# Reading a Nanobody Interface, One Change at a Time

The target is a TIGR02450 family Trp-rich protein from Bacteria.

Target sequence: MRQRPRSRITPPRPPRPPNRFSRLKLPGSKWTALQPQNQEKHFVVHDWVETQSEELEIEAIQSHRFYKIHWKALKNADKWQMGWH

Starting nanobody, with each chain numbered sequentially from its first residue: QVQLQESGGGLVQAGGSLRLSCAASGRTLSIIFMGWFRQAPGKEREFVAAIIRRSGSTKYVDSVKGRFTISRDNSKNTVYLEMNSLKPEDTAVYYCGASASYGTSMLDLKGYDYWGQGTQVTVSS

This is the structural model for those sequences.
Amino acid sequence: MRQRPRSRITPPRPPRPPNRFSRLKLPGSKWTALQPQNQEKHFVVHDWVETQSEELEIEAIQSHRFYKIHWKALKNADKWQMGWH
Amino acid sequence: QVQLQESGGGLVQAGGSLRLSCAASGRTLSIIFMGWFRQAPGKEREFVAAIIRRSGSTKYVDSVKGRFTISRDNSKNTVYLEMNSLKPEDTAVYYCGASASYGTSMLDLKGYDYWGQGTQVTVSS
Repeated sequence: MRQRPRSRITPPRPPRPPNRFSRLKLPGSKWTALQPQNQEKHFVVHDWVETQSEELEIEAIQSHRFYKIHWKALKNADKWQMGWH
Repeated sequence: QVQLQESGGGLVQAGGSLRLSCAASGRTLSIIFMGWFRQAPGKEREFVAAIIRRSGSTKYVDSVKGRFTISRDNSKNTVYLEMNSLKPEDTAVYYCGASASYGTSMLDLKGYDYWGQGTQVTVSS
């Protein structure tokens, strides 16, 4: 087994592409938190907070806790993945 | 800022049915979810059922699944609990609750900001 001297410096990762989705399809959509807090991994988007809002009501499925997030937060592919995984 | 008024409680024989109502008034558009809890004498208040205001999705405690149905009428800002196949063990004061707070669980008493005064349900054998 060979250890490379330059492996001590890890190159920066390329940025992950953002998640792509239609805003119109967000209500009812399922999401996985990739960096879960409070052991809350799986979420469902219920609806926009109100008409013309940029914020969504989401539910963590296991705890049934409700949160409010900005819809653009779901674009961050380091934190969110579409579907339940 | 939200007032809740329950109605529909009473005395019923085992196997019977009742429908509870909870009318909400005030800032009802702020409500995220509404629920029913019950408290039997000498026991803690326990979760029964909840409904999410915008999506209409429901949750139930296992002991009432298949017998109780929670529903809503958005035009009247009213939530209902239809209780069928009632048992003496269902005897309790039933409380309607509503939450306007994020970071809260529908199953948790502490997640509800507003409460009605309760309605008695008594199921005789």

Every structure and every effect on binding described here was computed; none was measured in a laboratory.

## Thr104→Ser

Q: Thr104 sits in CDR3 of the nanobody, where its backbone hydrogen-bonds with the backbone of the target's Phe66, in a strand. The change to Ser trims one methyl group and keeps the hydroxyl. Sort this mutant into one of three bins: stronger binder, weaker binder, or no change.

A: No change, by prediction, so the starting design stays the running best. Ser104 keeps the same backbone hydrogen bond with Phe66. That bond doesn't depend on the side chain, which probably explains why losing a methyl costs so little.

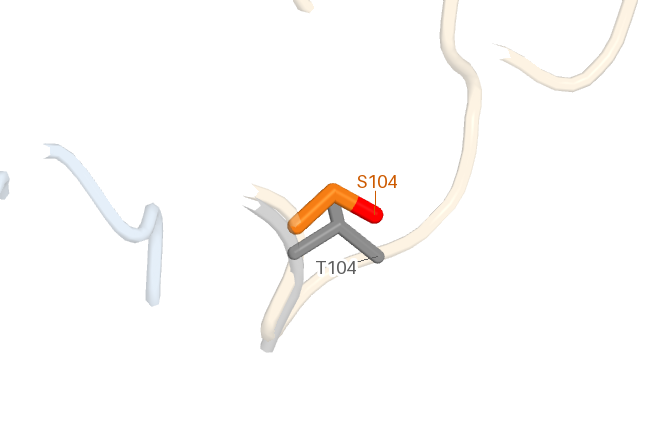
Close-up of Thr104→Ser, with the old side chain in gray and the new one in orange; target residues would be blue, but none is close enough to be drawn. Dashes in these pictures mark polar contacts in a single prediction; a bond that most other predictions lack is treated as absent in the text.

## Tyr102→Ile

Q: Tyr102, also in CDR3, reaches several target residues at once. It hydrogen-bonds to Glu57 and lies against Glu57, Phe66, Tyr67 and Lys68, all in strands. Ile is greasy, but it has no ring and no hydroxyl. How does the change affect affinity for the target?

A: It probably lowers it, and the running best is kept. The model finds no placement for Ile102 that can be trusted, so its new contacts can't be read. A plausible reason is the loss of the flat aromatic ring that lay across those strand residues.

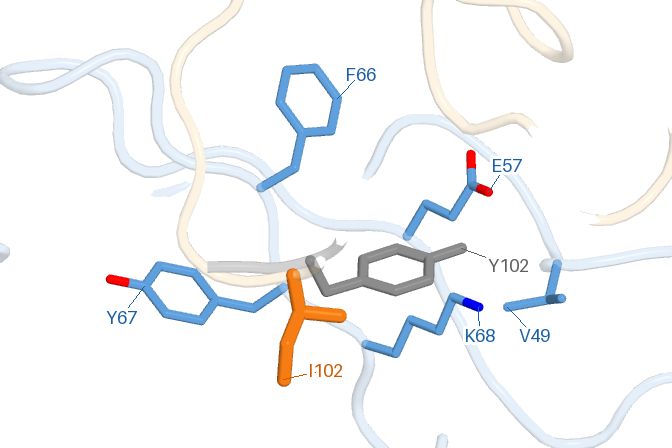
Close-up of Tyr102→Ile, with the target's Val49, Glu57, Phe66, Tyr67 and Lys68.

## Tyr102→Pro

Q: The same tyrosine, with the same hydrogen bond to Glu57 and the same neighbors, now becomes Pro, a small and rigid residue. I need a binder at least as good as the running best. Does this mutant clear that bar?

A: No, it is predicted to fall far short, and it is set aside. Again the model gives no dependable placement for the new residue. Pro lacks the ring, as Ile does, and it also restricts the backbone, which may be why the predicted loss is larger here.

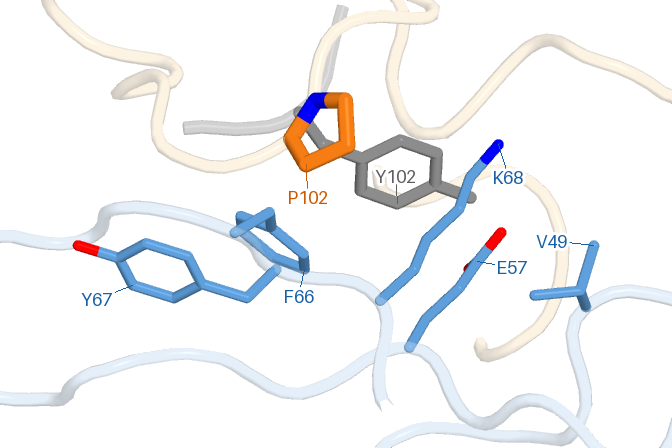
Close-up of Tyr102→Pro, with the target's Val49, Glu57, Phe66, Tyr67 and Lys68.

## Tyr102→Phe

Q: This change at Tyr102 keeps the ring and removes only the hydroxyl, the group that lets the side chain hydrogen-bond to the target's Glu57. Sort the mutant: stronger binder, weaker binder, or no change?

A: No change is the prediction, and the running best stays as it was. Phe102 still lies against Glu57, Phe66, Tyr67 and Lys68, but the hydrogen bond to Glu57 is gone. Taken with the Ile and Pro mutants, this suggests that the aromatic ring matters more here than the hydroxyl.

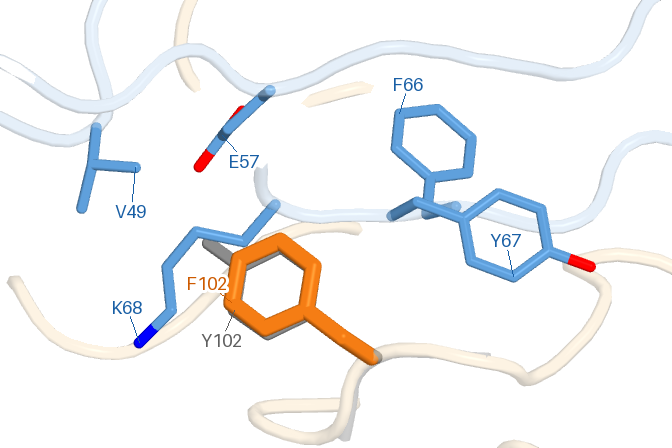
Close-up of Tyr102→Phe, with the target's Val49, Glu57, Phe66, Tyr67 and Lys68.

## Gly103→Leu

Q: Next to Tyr102 in CDR3 is Gly103, which has no side chain. Its backbone hydrogen-bonds with the backbone of the target's Phe66. Leu adds a greasy branch at this spot. How does that change affinity?

A: It probably lowers it, so Gly103 stays in the running best. The modelled position of Leu103 isn't reliable enough to say whether the backbone bond survives. One possible reason is that the greasy side chain finds no comfortable place where glycine had none to accommodate.

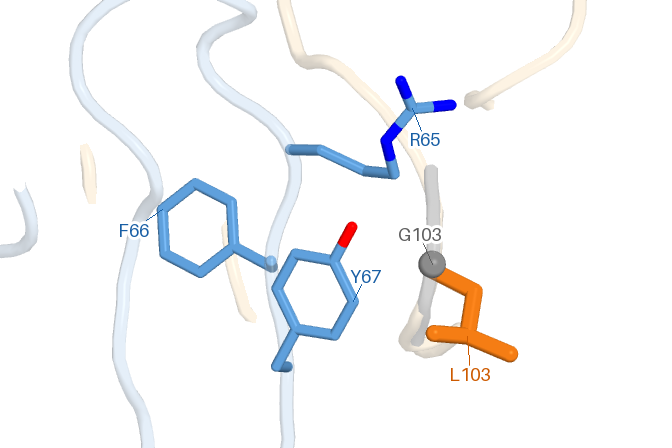
Close-up of Gly103→Leu, with the target's Arg65, Phe66 and Tyr67.

## Ile32→Leu

Q: Ile32 is in CDR1, and its greasy side chain rests against the target's Phe66. Leu has the same number of carbons, branched at a different point. Is this mutant at least as good as the running best?

A: Yes, it is predicted to match it, though not to pass it, so Ile32 stays. Leu32 rests against Phe66 just as Ile32 did. The likely reason is simple: one greasy side chain has replaced another of the same size.

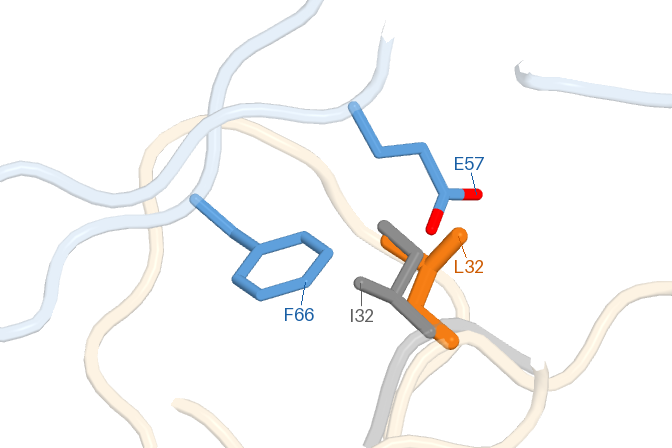
Close-up of Ile32→Leu, with the target's Glu57 and Phe66.

## Phe33→Tyr

Q: Phe33, the next residue in CDR1, also lies against the target's Phe66. Tyr keeps the aromatic ring and adds a hydroxyl. Which bin does this mutant belong in: stronger binder, weaker binder, or no change?

A: No change, according to the model, and Phe33 remains. Tyr33 still lies against Phe66, and its hydroxyl gains no recorded partner on the target. The preserved ring probably accounts for the even result.

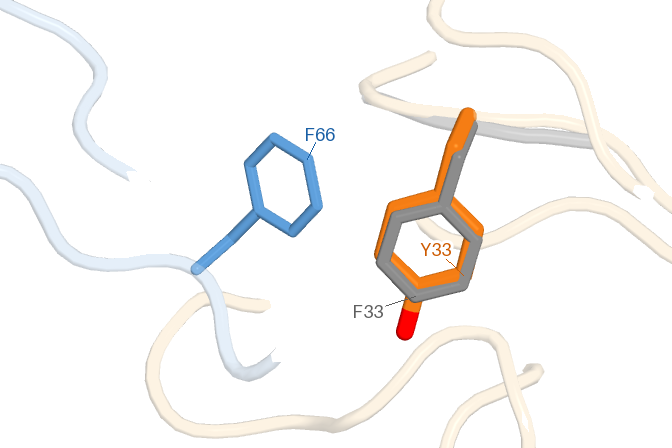
Close-up of Phe33→Tyr, with the target's Phe66.

## Gly103→Arg

Q: Back to Gly103, whose backbone pairs with that of the target's Phe66. This time the added side chain is long and positively charged. What does the change do to affinity?

A: It probably leaves it unchanged, and the running best keeps its glycine. Arg103 holds the backbone hydrogen bond with Phe66 and adds contact with the target's Tyr67. Meanwhile the binder's Arg54, in CDR2, gives up its salt bridge with Asp47 and turns to Val49, touching it and hydrogen-bonding to its backbone. These gains and losses may roughly cancel.

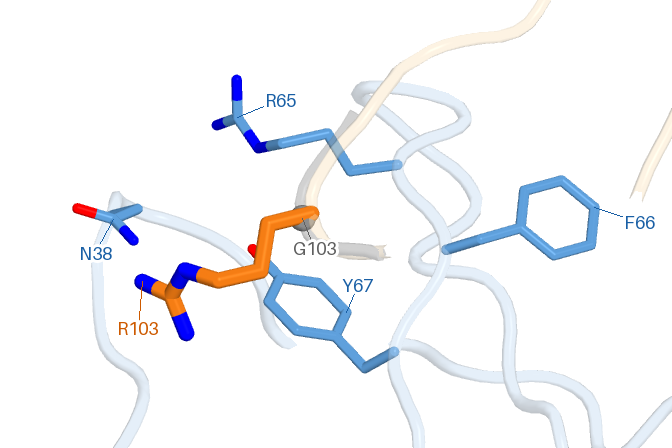
Close-up of Gly103→Arg, with the target's Asn38, Arg65, Phe66 and Tyr67.

## Thr104→Tyr

Q: Thr104 meets the target through its backbone, which hydrogen-bonds with the backbone of Phe66. Tyr puts a large aromatic side chain in place of a small one. Does this mutant at least equal the running best?

A: Yes, and it is predicted to surpass it, so Tyr104 is carried forward. The backbone bond to Phe66 is unchanged, and the new ring makes no listed contact of its own. The one recorded gain is next door, where the binder's Ser105 now touches the target's His64. That is thin evidence, and the contacts don't really explain the improvement.

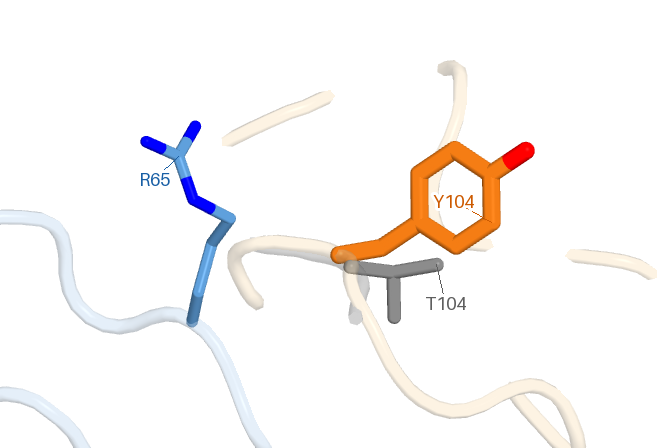
Close-up of Thr104→Tyr, with the target's Arg65.

## Met106→Ile

Q: Met106, further along CDR3, hydrogen-bonds backbone to backbone with the target's His64, and its long, flexible side chain lies against His64 and Phe66. Ile is also greasy, but shorter and stiffer. Stronger binder, weaker binder, or no change?

A: Stronger binder, and by a wide margin in the prediction. Ile106 joins the running best. It keeps the backbone bond with His64 and the contact with Phe66, but its side chain no longer touches His64. The binder's Lys59 and Ser105 lose their contacts with His64 too. Since the contact list shrinks, it can't explain the gain; a stiffer side chain that suits the spot beside Phe66 is one possibility.

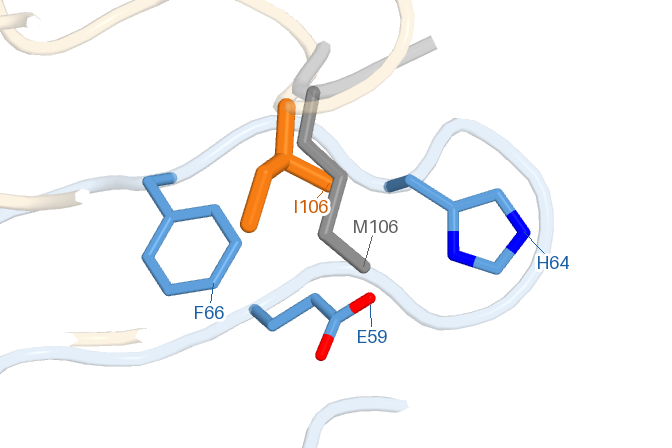
Close-up of Met106→Ile, with the target's Glu59, His64 and Phe66.

## Tyr104→Thr

Q: With Ile106 in place, position 104 is changed back to its original residue. Tyr104 touches the target only through its backbone hydrogen bond with Phe66. How does restoring Thr affect affinity?

A: It probably leaves it unchanged, so Tyr104 stays in the running best. Thr104 makes the same backbone bond. The advantage predicted for Tyr earlier, when Met was at 106, doesn't show up here, so the benefit of Tyr104 may depend on its surroundings or may simply be small.

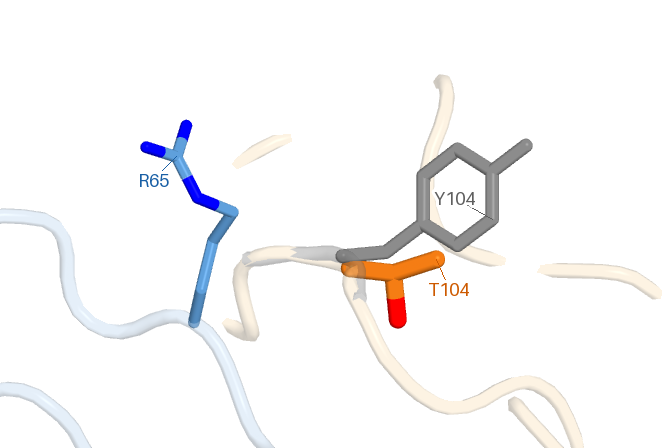
Close-up of Tyr104→Thr, with the target's Arg65.

## Gly103→Glu

Q: Gly103 is still bound backbone to backbone with the target's Phe66. Glu gives it a negatively charged side chain. Would this mutant be at least as good as the running best?

A: No, it is predicted to fall short, and glycine is kept. Glu103 retains the backbone bond and touches Tyr67, much as Arg103 did. In CDR2, however, Arg53 loses a salt bridge with the target's Glu50. Arg54 loses its salt bridge with Asp47 and its hydrogen bond to the backbone of Trp48, while gaining a salt bridge with Glu57 and a hydrogen bond to the backbone of Val49. A likely reason is charge: the added negative group faces a target surface already rich in acids.

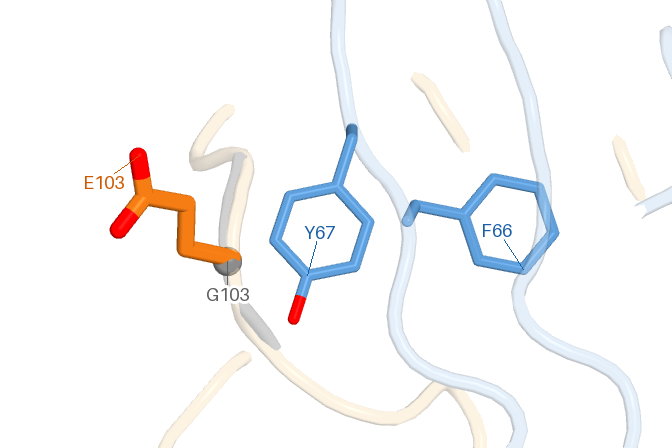
Close-up of Gly103→Glu, with the target's Phe66 and Tyr67.

## Leu29→Ser

Q: Leu29, in CDR1, only grazes the target's Glu50, which lies in a loop. Ser is smaller and polar. Into which bin does the mutant go: stronger binder, weaker binder, or no change?

A: No change, the model suggests, and Leu29 stays. Ser29 grazes Glu50 just as lightly, while the binder's Ile32 picks up a contact with Glu57. A side chain that contributes so little contact probably has little to lose.

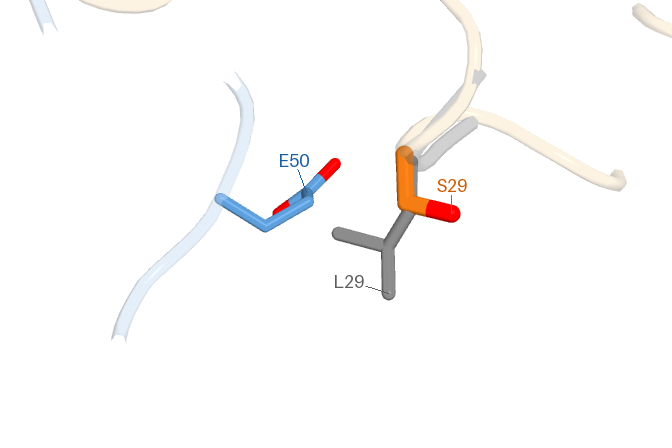
Close-up of Leu29→Ser, with the target's Glu50.

## Leu29→Asp

Q: Now the same lightly placed Leu29 becomes Asp, which brings a negative charge near the target's negatively charged Glu50. What happens to affinity?

A: It is probably unchanged, and the running best is kept. Asp29 has no lasting contact with the target. Like charges would be expected to repel, but at this outer position the side chain is probably free to stay clear of Glu50.

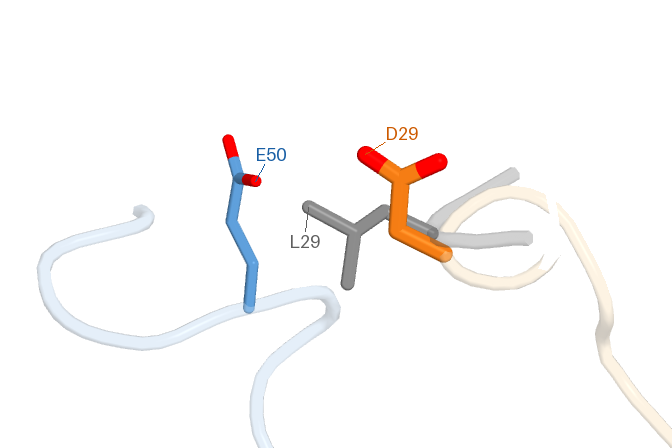
Close-up of Leu29→Asp, with the target's Glu50.

## Ile52→Val

Q: Ile52, in CDR2, lies against the target's His46 and Phe66, both in strands. Val is greasy and branched in the same way, but one carbon shorter. Does the mutant hold its own against the running best?

A: Yes, and it is predicted to do better, so Val52 is carried forward. It touches the same two residues, His46 and Phe66. The contacts don't account for the gain; a slightly smaller side chain may simply fit this spot better.

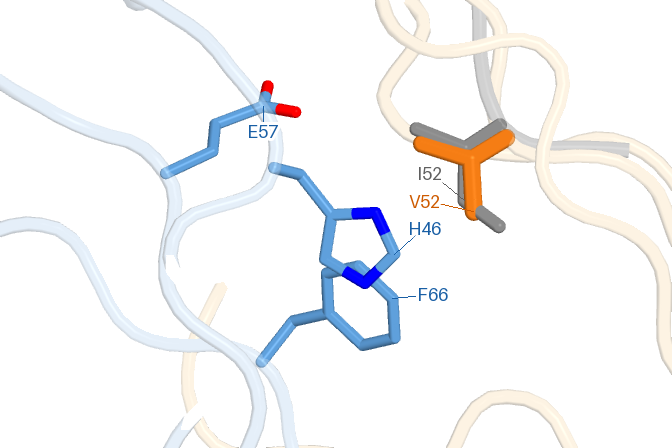
Close-up of Ile52→Val, with the target's His46, Glu57 and Phe66.

## Arg54→Phe

Q: Arg54, in CDR2, now forms salt bridges with the target's Asp47 and Glu50, lies against both, and hydrogen-bonds to the backbone of Trp48. Phe swaps that charge for a greasy ring. Stronger binder, weaker binder, or no change?

A: Weaker binder, and the predicted drop is large, so Arg54 is kept. Phe54 touches only Asp47, and the neighboring Arg53 also loses its salt bridge with Glu50. The probable reason is that a bulky, greasy ring is poorly matched to an acidic patch.

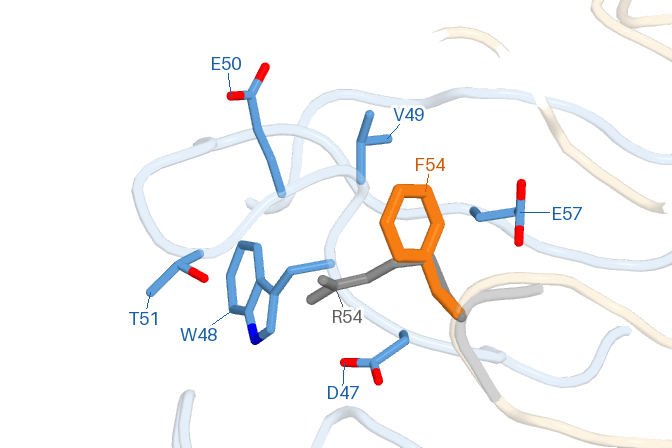
Close-up of Arg54→Phe, with the target's Asp47, Trp48, Val49, Glu50, Thr51 and Glu57.

## Ser101→Thr

Q: Ser101 lies in CDR3 just before Tyr102, but has no lasting contact with the target. Thr adds a methyl group and keeps the hydroxyl. How does this change alter affinity?

A: It probably doesn't, and Ser101 stays in the running best. Thr101 has no lasting contact with the target either. A small change to a residue away from the target would be expected to matter little.

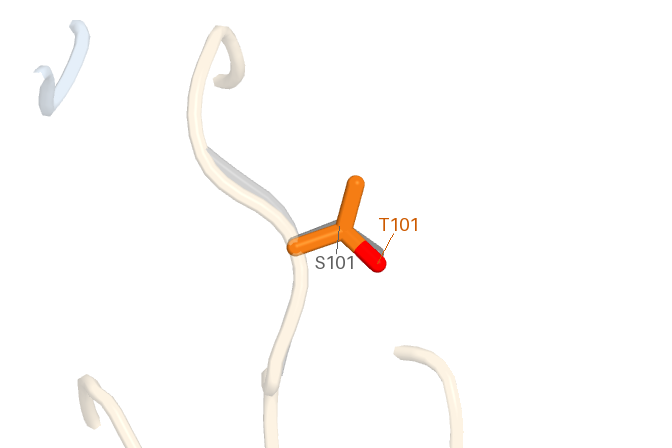
Close-up of Ser101→Thr, where no target residue is close enough to be drawn.

## Arg54→Ser

Q: Arg54 still has its salt bridges with the target's Asp47 and Glu50 and its hydrogen bond to the backbone of Trp48. Ser is small, polar and uncharged. Can this mutant keep up with the running best?

A: Yes, it is predicted to match it, but not to beat it, so Arg54 stays. Ser54 hydrogen-bonds to Glu57 instead, and Arg53 again loses its salt bridge with Glu50. The Phe mutant lost these same salt bridges and fared far worse, so their loss alone can't explain that drop. The contrast suggests that this spot accepts a small polar residue but not a large greasy one.

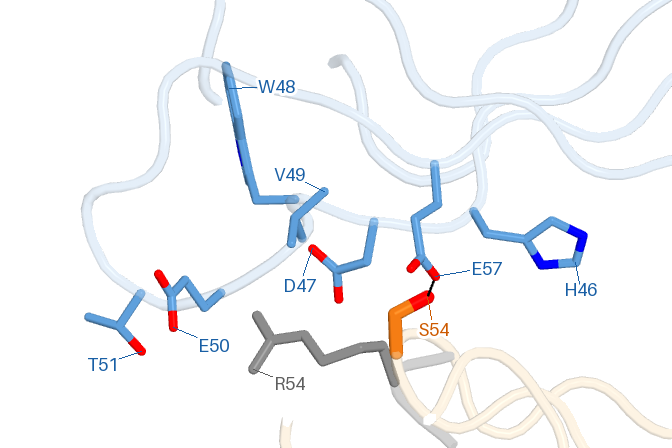
Close-up of Arg54→Ser, with the target's His46, Asp47, Trp48, Val49, Glu50, Thr51 and Glu57.

## The final design

The overall best is the running best as it now stands, Ile52→Val/Thr104→Tyr/Met106→Ile. It is predicted to bind far better than the starting nanobody.

Final nanobody sequence: QVQLQESGGGLVQAGGSLRLSCAASGRTLSIIFMGWFRQAPGKEREFVAAIVRRSGSTKYVDSVKGRFTISRDNSKNTVYLEMNSLKPEDTAVYYCGASASYGYSILDLKGYDYWGQGTQVTVSS

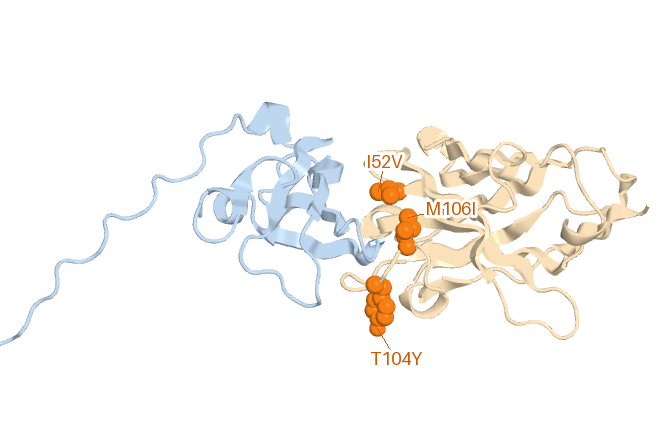
The whole final complex, with the target in pale blue, the nanobody in pale orange, and the side chains that differ from the start shown as orange spheres.

## What this target wants from a binder

The predictions favor a greasy and aromatic center built around the target's Phe66. At 102 they favor an aromatic ring: Tyr and Phe come out level, while Ile and Pro lose ground. At 33 either Phe or Tyr serves, and at 32 either Ile or Leu.

Compact, branched, greasy side chains are favored at two positions. Ile at 106 gives the largest predicted gain over Met, and Val at 52 gives a further one over Ile. In neither case do the contacts explain why.

Along 103, 104 and 106, the binder's backbone pairs with the target's strand. Gly is the safe choice at 103, where Arg is tolerated but Leu and Glu are predicted to weaken binding. At 104 the advice is less certain: Tyr helps beside Met106, yet Thr does as well beside Ile106.

Around Asp47, Glu50 and Glu57 the target is acidic. Arg suits position 54, and Ser is predicted to do equally well, so the salt bridges there look helpful rather than essential. What to avoid is a large greasy ring at 54 or a negative charge at 103. Positions 29 and 101 have little hold on the target, and the changes modelled there make no clear difference.